# Fitting a minibinder to a bacterial DUF5615 protein

A protein surface that mixes hydrophobic side chains with hydroxyls, amides and exposed backbone poses a chemical problem. A binder must cover the greasy groups while compensating the polar ones for the water it displaces. The target here, a bacterial DUF5615 domain-containing protein, presents such a surface along a helix and nearby strands.

Target sequence: MRFLIDAQLPIRLARLLREFGYDTIHTRELPAQNKTPDSTINLISLQDKRIVITKDSDFVNSFLASQKPYKLLLISTGNIKNSDLEALFVANLGAMVKLLDQHSYIEVSRDSITVHC

Starting minibinder, 93 residues: NEDESEDERERRRRKLRKTKRLAKQLKARYLRLRRKNPKRYEREKREYEERQLRMSSSGGGGGFPSEEGKFYRFMKLMERVYRRLLRYIRKNQ

The predicted pose of the binder on its target:
């Protein structure tokens, strides 16, 4: 299972997921870094079967309207410390991966995981 | 907004154009799916509405997804997102 993390999220999250054995890249690791267009992120997602992790609901719009990206993990925590976000992933990564094996769009808040489709 | 820089205005105009395009695409996809699956849509709509009534009377928690009603739940998600896009367009014209 492979991930692509949007620039709004910390690069430390990509390192965390790699430590758990998941092939993960962060947008800052792409040639255009912060300037990488959403269309490029969606293309990489489809080509490599990378689940996009983002806080940006614009990816929800393209997922529903145009079936891009490949799969979507939306972070809806609001402002969150990097350490709390990492703890959230450590606590819930097993459940997230199981859900993303069977589903294409999930949302993770501080309190819950919601399966949209 | 009078204090907005030219770069900020251009970014807002680009986002508004993109949002209008996505809203049009989403509506078109929604209508195609509904037109192609009219019996499934109506059946699953009735089943969904019945489930909501049972949950309100029994105090049931949030459901986990199942294959039952999957098409209608996806259609409802598309409706929610479409309404959100229209609100953004209305606020930013």
């Amino acid at each position: 299972m492979r991930f692509l993390i949007d620039a709004q999220l910390p690069i430390r999250l990509a390192r965390l997921l790699r430590e758990f054995g998941y092939d993960t890249i962060h947008t800052r690791e792409l040639p255009a870094q912060n300037k990488t267009p959403d269309s490029t992120i969606n293309l990489i997602s489809l080509q490599d079967k990378r689940i996009v992790i983002t806080k940006d609901s614009d990816f929800v719009n393209s997922f529903l309207a145009s079936q891009k990206p490949y799969k979507l993990l939306l972070i809806s925590t609001g402002n969150i410390k990097n350490s709390d976000l990492e703890a959230l992933f450590v606590a819930n990564l097993g459940a997230m991966v199981k859900l993303l094996d069977q589903h294409s769009y999930i949302e993770v808040s501080r309190d819950s995981i919601t399966v949209h489709c | 907004n009078e204090d907005e820089s030219e770069d900020e205005r251009e970014r807002r105009r680009r986002k508004l154009r993109k949002t209008k395009r996505l809203a049009k695409q989403l509506k078109a996809r929604y209508l195609r799916l509904r037109r192609k699956n009219p019996k499934r849509y109506e059946r699953e709509k009735r089943e969904y509405e019945e489930r909501q009534l049972r949950m309100s009377s029994s105090g049931g928690g949030g459901g986990f997804p199942s294959e039952e009603g999957k098409f209608y739940r996806f259609m409802k998600l598309m409706e929610r997102v479409y309404r959100r896009l229209l609100r953004y367009i209305r606020k930013n014209q």

At the start, binder helix 1 lies against target Leu64, Ala65 and Ser66. Helix 3 reaches from target Asn61 across Leu64 to Cys117, and a binder loop touches target Val115.

All structures and binding effects here are computed, not measured, and reflect how a predictive model judges the interface. Each step mutates the template, meaning the best design so far. Residues belong to the binder unless marked as the target's.

## The two helices around target Leu64

Q: How does the Q25W/F74V/L77S variant bind compared with the starting template?

A: It is predicted to bind far more weakly and is discarded. In the template, Gln25 touches target Ala65 and hydrogen-bonds to target Ser66. Phe74 covers target Leu64 and Cys117, while Leu77 meets target Leu64, Tyr105 and His116. The variant cannot be placed reliably. Shrinking two hydrophobic side chains may hollow out the interface, though the bulky tryptophan could also contribute.

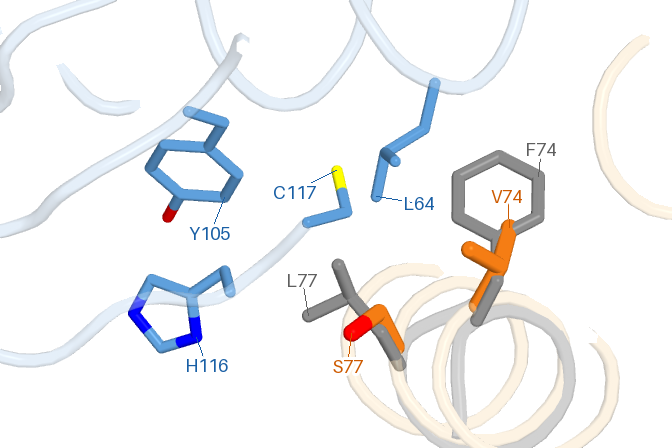
L77S and F74V on the earlier pose near target Leu64, Tyr105, His116 and Cys117, with old side chains gray, new ones orange and target residues blue. In every panel, a dashed line is a polar contact in that particular model; the text counts only contacts that most of the models share.

Q: Is L85H likely to make the binder stickier?

A: No, it is predicted to be much less sticky, so Leu85 stays. This helix 3 leucine rests against target Asn61, and with histidine no dependable pose emerges. A rigid, polar ring may fit poorly in the leucine's space.

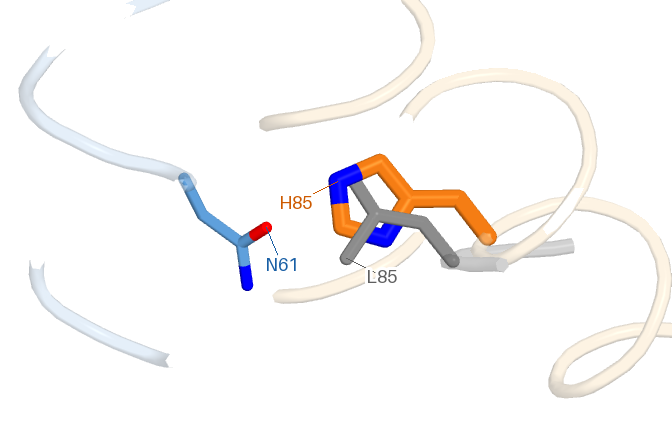
L85H beside target Asn61.

Q: Would L22F/L26R bind better or worse than the template?

A: Far worse, by prediction, and the pair is dropped. On helix 1, both leucines contact target Ala65, and Leu26 also meets target Leu64. The variant's placement is uncertain. A larger ring or a charge could disturb this nonpolar fit, but their effects are not separated.

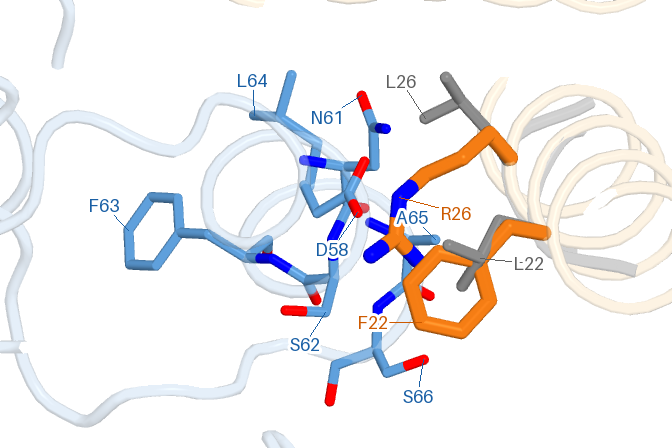
L22F/L26R laid onto the earlier pose, near target Asp58 and Asn61 through Ser66.

Q: True or false: R84K would cost the binder some binding?

A: False; predicted binding is retained, and the template stands. Arg84 on helix 3 only grazes target Asn61, and lysine similarly brushes target Ser57. Elsewhere, Lys70 gains a hydrogen bond to target His103 and contact with target Cys117, without evident benefit. Keeping the charge at a lightly engaged position seems tolerable.

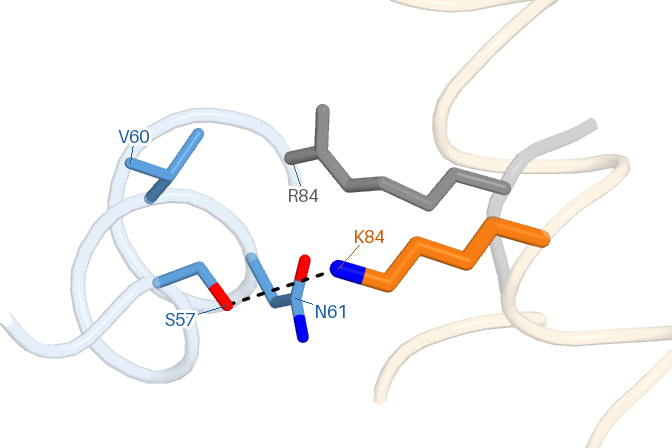
R84K near target Ser57, Val60 and Asn61.

## Target Ser66 and the binder's periphery

Q: Will the target be bound less tightly after Q25V?

A: Yes, less tightly in the model, so valine is rejected. It keeps the glutamine's contact with target Ala65 but cannot hydrogen-bond to target Ser66. This suggests that the polar interaction matters at this helix 1 position.

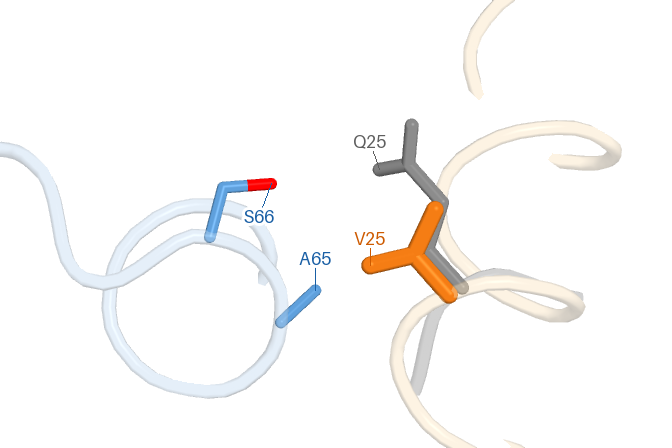
Q25V beside target Ala65 and Ser66.

Q: Consider Q25E. Does it raise, lower or preserve binding?

A: It raises predicted binding, and Glu25 enters the template. Glutamate makes the opposite trade to valine, giving up contact with target Ala65 while keeping the bond to target Ser66. A carboxylate plausibly accepts a hydrogen bond more strongly than a neutral amide does.

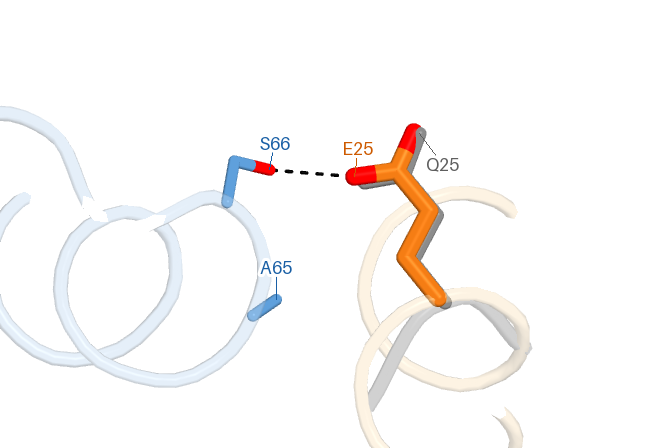
Q25E beside target Ala65 and Ser66.

Q: How does the S58G variant bind relative to the template?

A: It is predicted to bind about equally and is not kept. Neither serine nor glycine at this loop position has lasting contact with the target, so the hydroxyl appears dispensable.

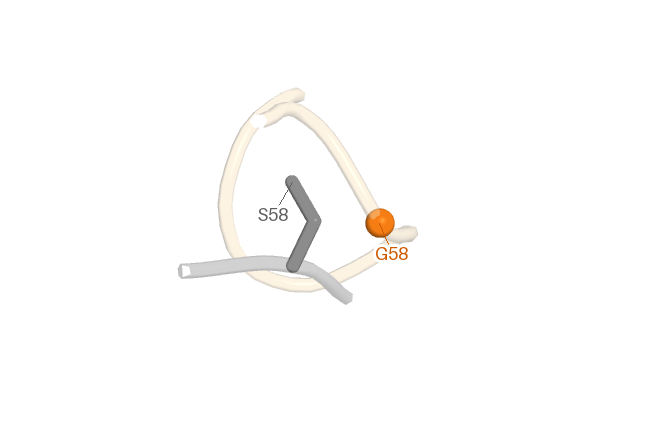
S58G, with the old binder laid onto the new pose and no target residue close enough to draw.

Q: Is E25W/L26F/R84P likely to give a stickier binder?

A: No, a far less sticky one is predicted, and the template is unchanged. The mutations replace Glu25, bonded to target Ser66; Leu26, against target Leu64 and Ala65; and Arg84, which in this template hydrogen-bonds to target Asn61. No trustworthy pose results. The rings may crowd helix 1 and proline may distort helix 3, but no single cause can be assigned.

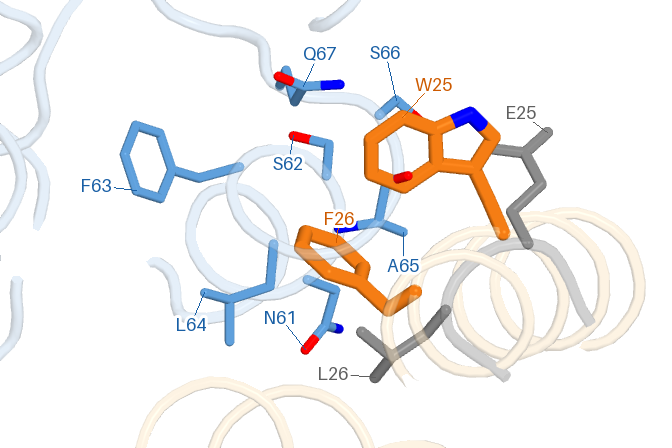
E25W and L26F laid onto the earlier pose, along target Asn61 through Gln67.

Q: Would Y88F bind better or worse?

A: Neither; computed binding is about the same, and Tyr88 stays. This helix 3 position has no steady target contact with either ring. A salt bridge appears between Lys15 and target Asp58, showing that an added contact need not improve the prediction.

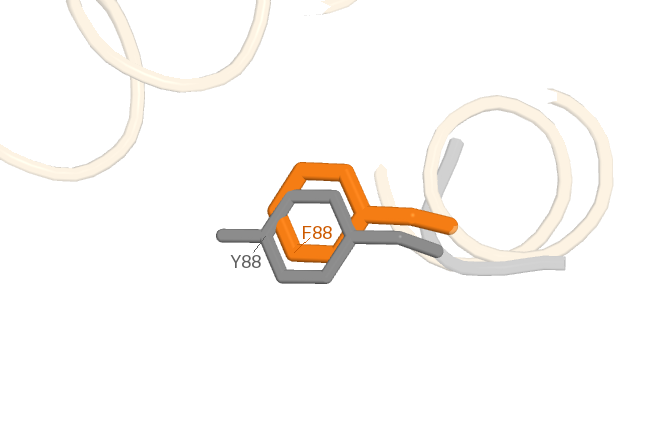
Y88F, with no target residue close enough to draw.

## From the target's strands to its helix

Q: True or false: K70L/F74K would cost some binding?

A: False; predicted binding improves, and both mutations join the template. On helix 3, Lys70 has no steady partner, whereas Leu70 settles against target Val115. Lys74 keeps the phenylalanine's contact with target Cys117 but leaves target Leu64, which Met78 now touches. Glu67 gains contact with target His103, Arg73 hydrogen-bonds to the backbone of target Val115, and Leu85 leaves target Asn61.

The pair may seat the helix better on the strand, with leucine suiting the hydrophobic valine, although neither mutation is tested alone. Since Leu85's contact can be spared, its loss alone probably does not explain the L85H result.

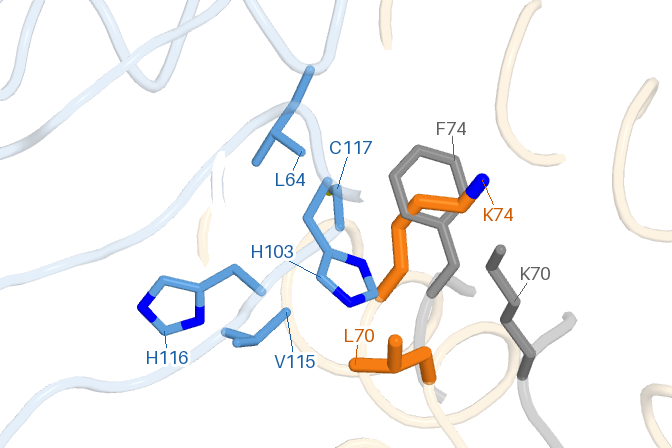
K70L/F74K near target Leu64, His103, Val115, His116 and Cys117.

Q: Will the target be held less tightly after E25L/E68K/L70P?

A: Yes, the predicted grip is weaker, and the set is dropped. Leu25 merely skims target Ala65 and Ser66, without the glutamate's hydrogen bond. Pro70 loses the leucine's contact with target Val115, and loop position 68 stays unengaged. Glu67 also leaves target His103, and Val81 loses a template contact with target Asn61. Losses on either helix could be responsible.

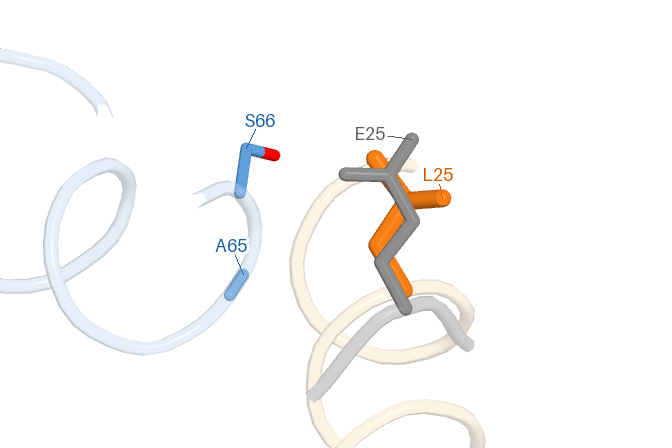
E25L beside target Ala65 and Ser66.

Q: Consider E25L/K39E/E67Q. Does binding rise, fall or hold?

A: It falls in the prediction, so the template stays. Leu25 exchanges the bond to target Ser66 for contact with target Ala65, Gln67 loses target His103, and Val81 again leaves target Asn61. Position 39 on helix 2 is unengaged either way. The resemblance to Q25V makes Leu25 a suspect, though it is not isolated.

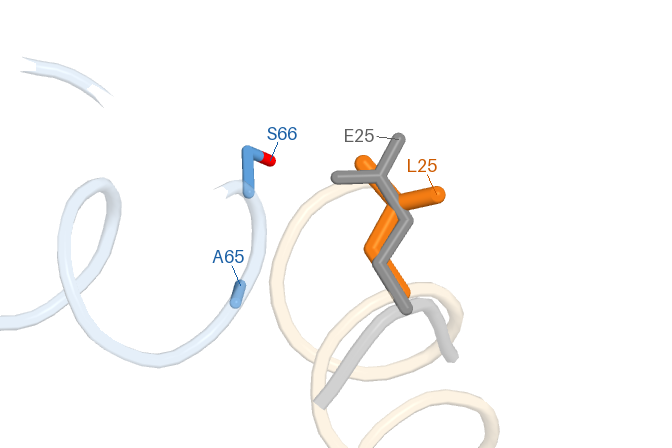
E25L with target Ala65 and Ser66.

Q: How does L22F/E25R/L70M compare with the template?

A: Its modelled binding is much weaker, and it is rejected. Leu22 now rests on target Ser62, and phenylalanine adds target Asn61. Arg25 still bonds to target Ser66, while Met70 trades target Val115 for target His103 and Cys117. Lys18 gains a salt bridge to target Asp58.

Against this, Arg73 loses its backbone bond to target Val115, Glu67 leaves target His103, and Val81 leaves target Asn61. The new side chains may shift the binder into a poorer fit despite the fresh contacts.

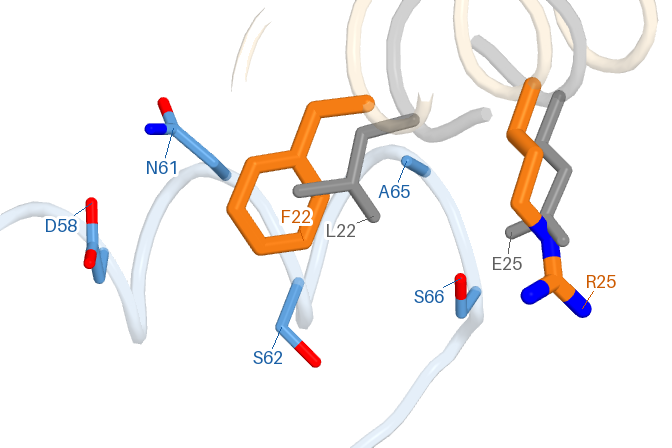
L22F and E25R near target Asp58, Asn61, Ser62, Ala65 and Ser66.

Q: Is E67G/R84T likely to make the binder stickier?

A: No, it is expected to be far less sticky and is set aside. Gly67 lacks the side chain that meets target His103, and Thr84 loses the arginine's hydrogen bond to target Asn61, perhaps for lack of reach. Leu70 and Arg73 both release target Val115. Together the mutations appear to loosen helix 3 at widely separated points.

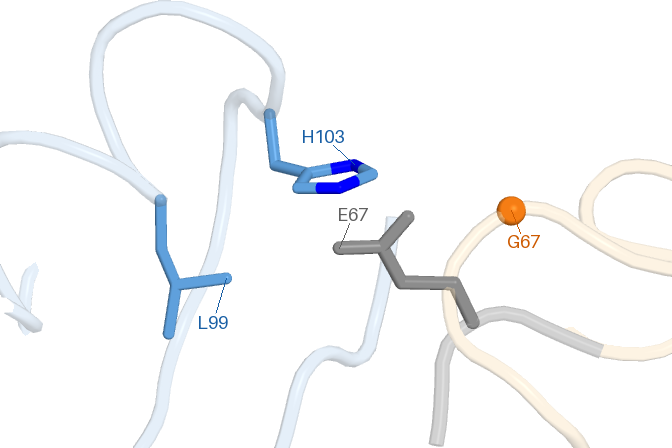
E67G near target Leu99 and His103.

Q: Would R29E/E67Y/L70N bind better or worse?

A: Much worse, according to the model, and none of it is kept. Arg29 on helix 1 hydrogen-bonds to the backbone of target Leu64 and to target Gln67, which it also lies against. Glu67 and Leu70 touch target His103 and Val115 respectively. The variant has no reliable pose. Glutamate cannot replace arginine as a donor, and asparagine is a poor match for valine, but any of the three mutations could contribute.

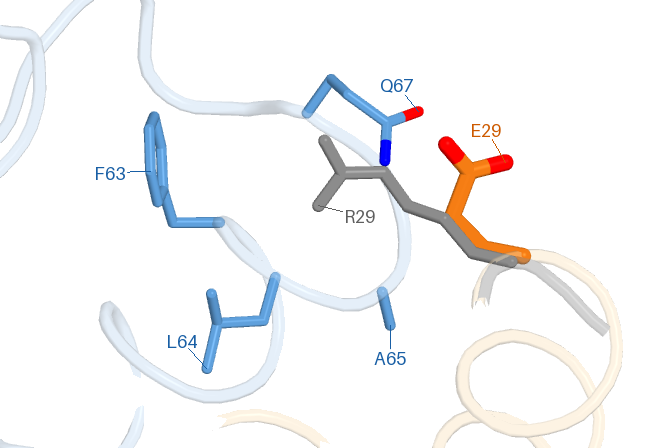
R29E near target Phe63, Leu64, Ala65 and Gln67.

Q: True or false: L26Q would cost the binder some binding?

A: True; the predicted loss is large, and Leu26 stays. Leucine covers target Leu64 and Ala65, whereas the glutamine variant finds no convincing placement. This single mutation suggests that the spot needs a nonpolar side chain, since burying an unpaired amide is costly. The earlier arginine and phenylalanine variants are consistent with a need for both hydrophobicity and modest size, though each carries other mutations.

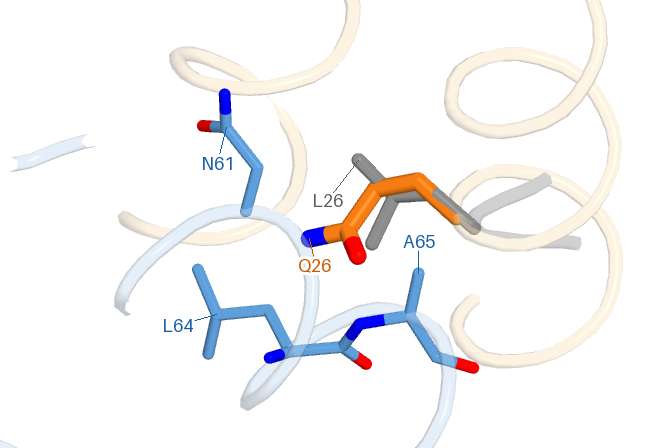
L26Q laid onto the earlier pose, near target Asn61, Leu64 and Ala65.

## The binder's loop and outer positions

Q: Will the target be bound less tightly after E50A/S66D/E67T?

A: No, more tightly by prediction, and all three are carried forward. Thr67 keeps the glutamate's contact with target His103 and adds target Val115. Binder position 66 only brushes target Val115 before and after, and position 50 on helix 2 stays unengaged. Threonine's short, methyl-bearing side chain may suit the valine, but the gain belongs to the set.

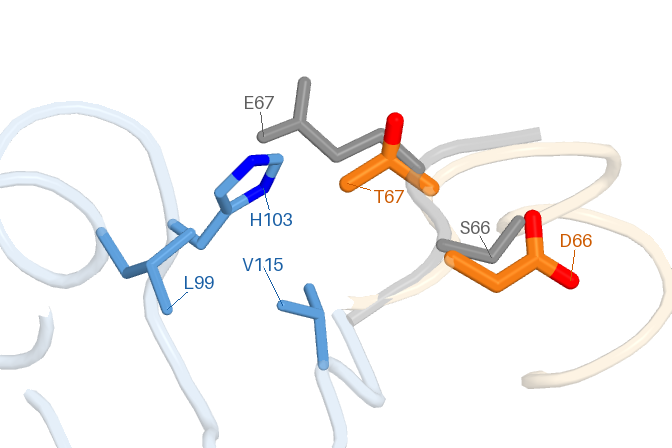
S66D and E67T near target Leu99, His103 and Val115.

Q: Consider G62S/Y88F. Does it raise, lower or preserve binding?

A: It preserves computed binding, and the template stands. Neither loop position 62 nor helix 3 position 88 engages the target steadily, before or after. This agrees with the result for Y88F alone.

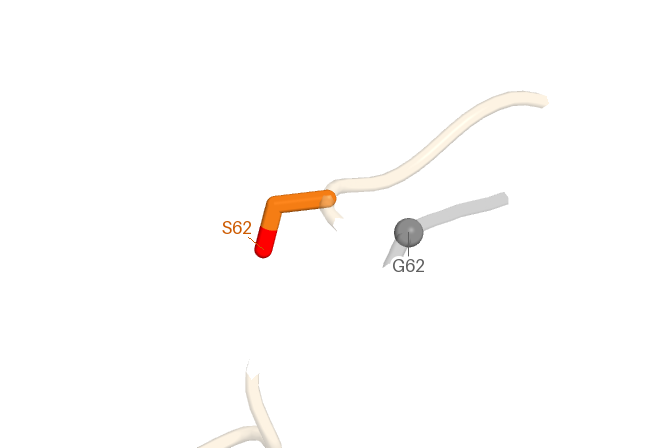
G62S, with no target residue close enough to draw.

Q: How does the K91R variant bind compared with the template?

A: About the same in the prediction, so Lys91 remains. Both side chains are positive, and neither makes a lasting target contact from this end of helix 3.

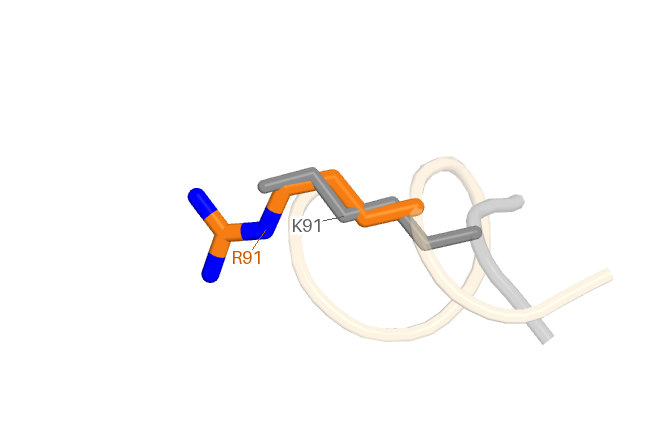
K91R, with no target residue close enough to draw.

## The whole interface

The best design carries Q25E/E50A/S66D/E67T/K70L/F74K. It is predicted to bind far better than the starting design, with a confidently modelled interface.

Final sequence: NEDESEDERERRRRKLRKTKRLAKELKARYLRLRRKNPKRYEREKREYEARQLRMSSSGGGGGFPDTEGLFYRKMKLMERVYRRLLRYIRKNQ

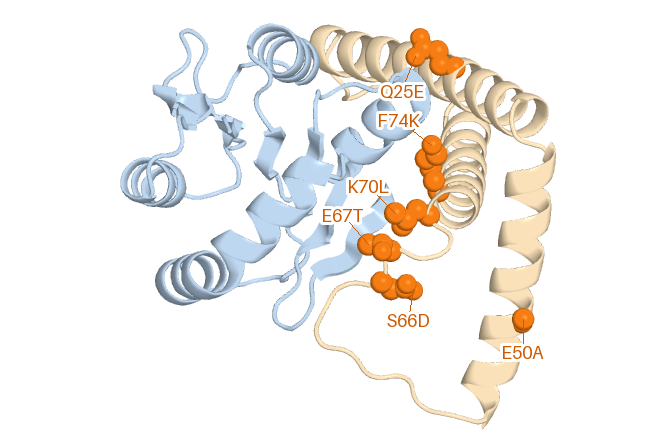
The final complex, with the target pale blue, the binder pale orange and side chains that differ from the start shown as orange spheres.

At the target's helix, the predictions favor a hydrophobic center with polar edges. Leu26, Leu77, Met78 and Val81 surround target Leu64, with the clearest evidence for leucine at 26, and Leu22 rests on target Ser62. Around them, the favored arrangement has glutamate at 25 for target Ser66 and long hydrogen-bond donors: Arg29 for target Gln67 and the target Leu64 backbone, and Arg84 for target Asn61.

At the strands, the predictions favor engaging target Val115 with a compact Thr67, an aliphatic Leu70 and a backbone hydrogen bond from Arg73, while Lys74 lies against target Cys117. These preferences come from combined mutations. Phe64 and Pro65 cover target Leu99 but are never varied.

The predictions argue against glutamine at 26, histidine at 85 and hydrophobic residues at 25. Less directly, they disfavor bulky rings on the contact face of helix 1, proline in helix 3 and stripping the side chain from position 67. Conservative mutations away from the interface bring no predicted gain.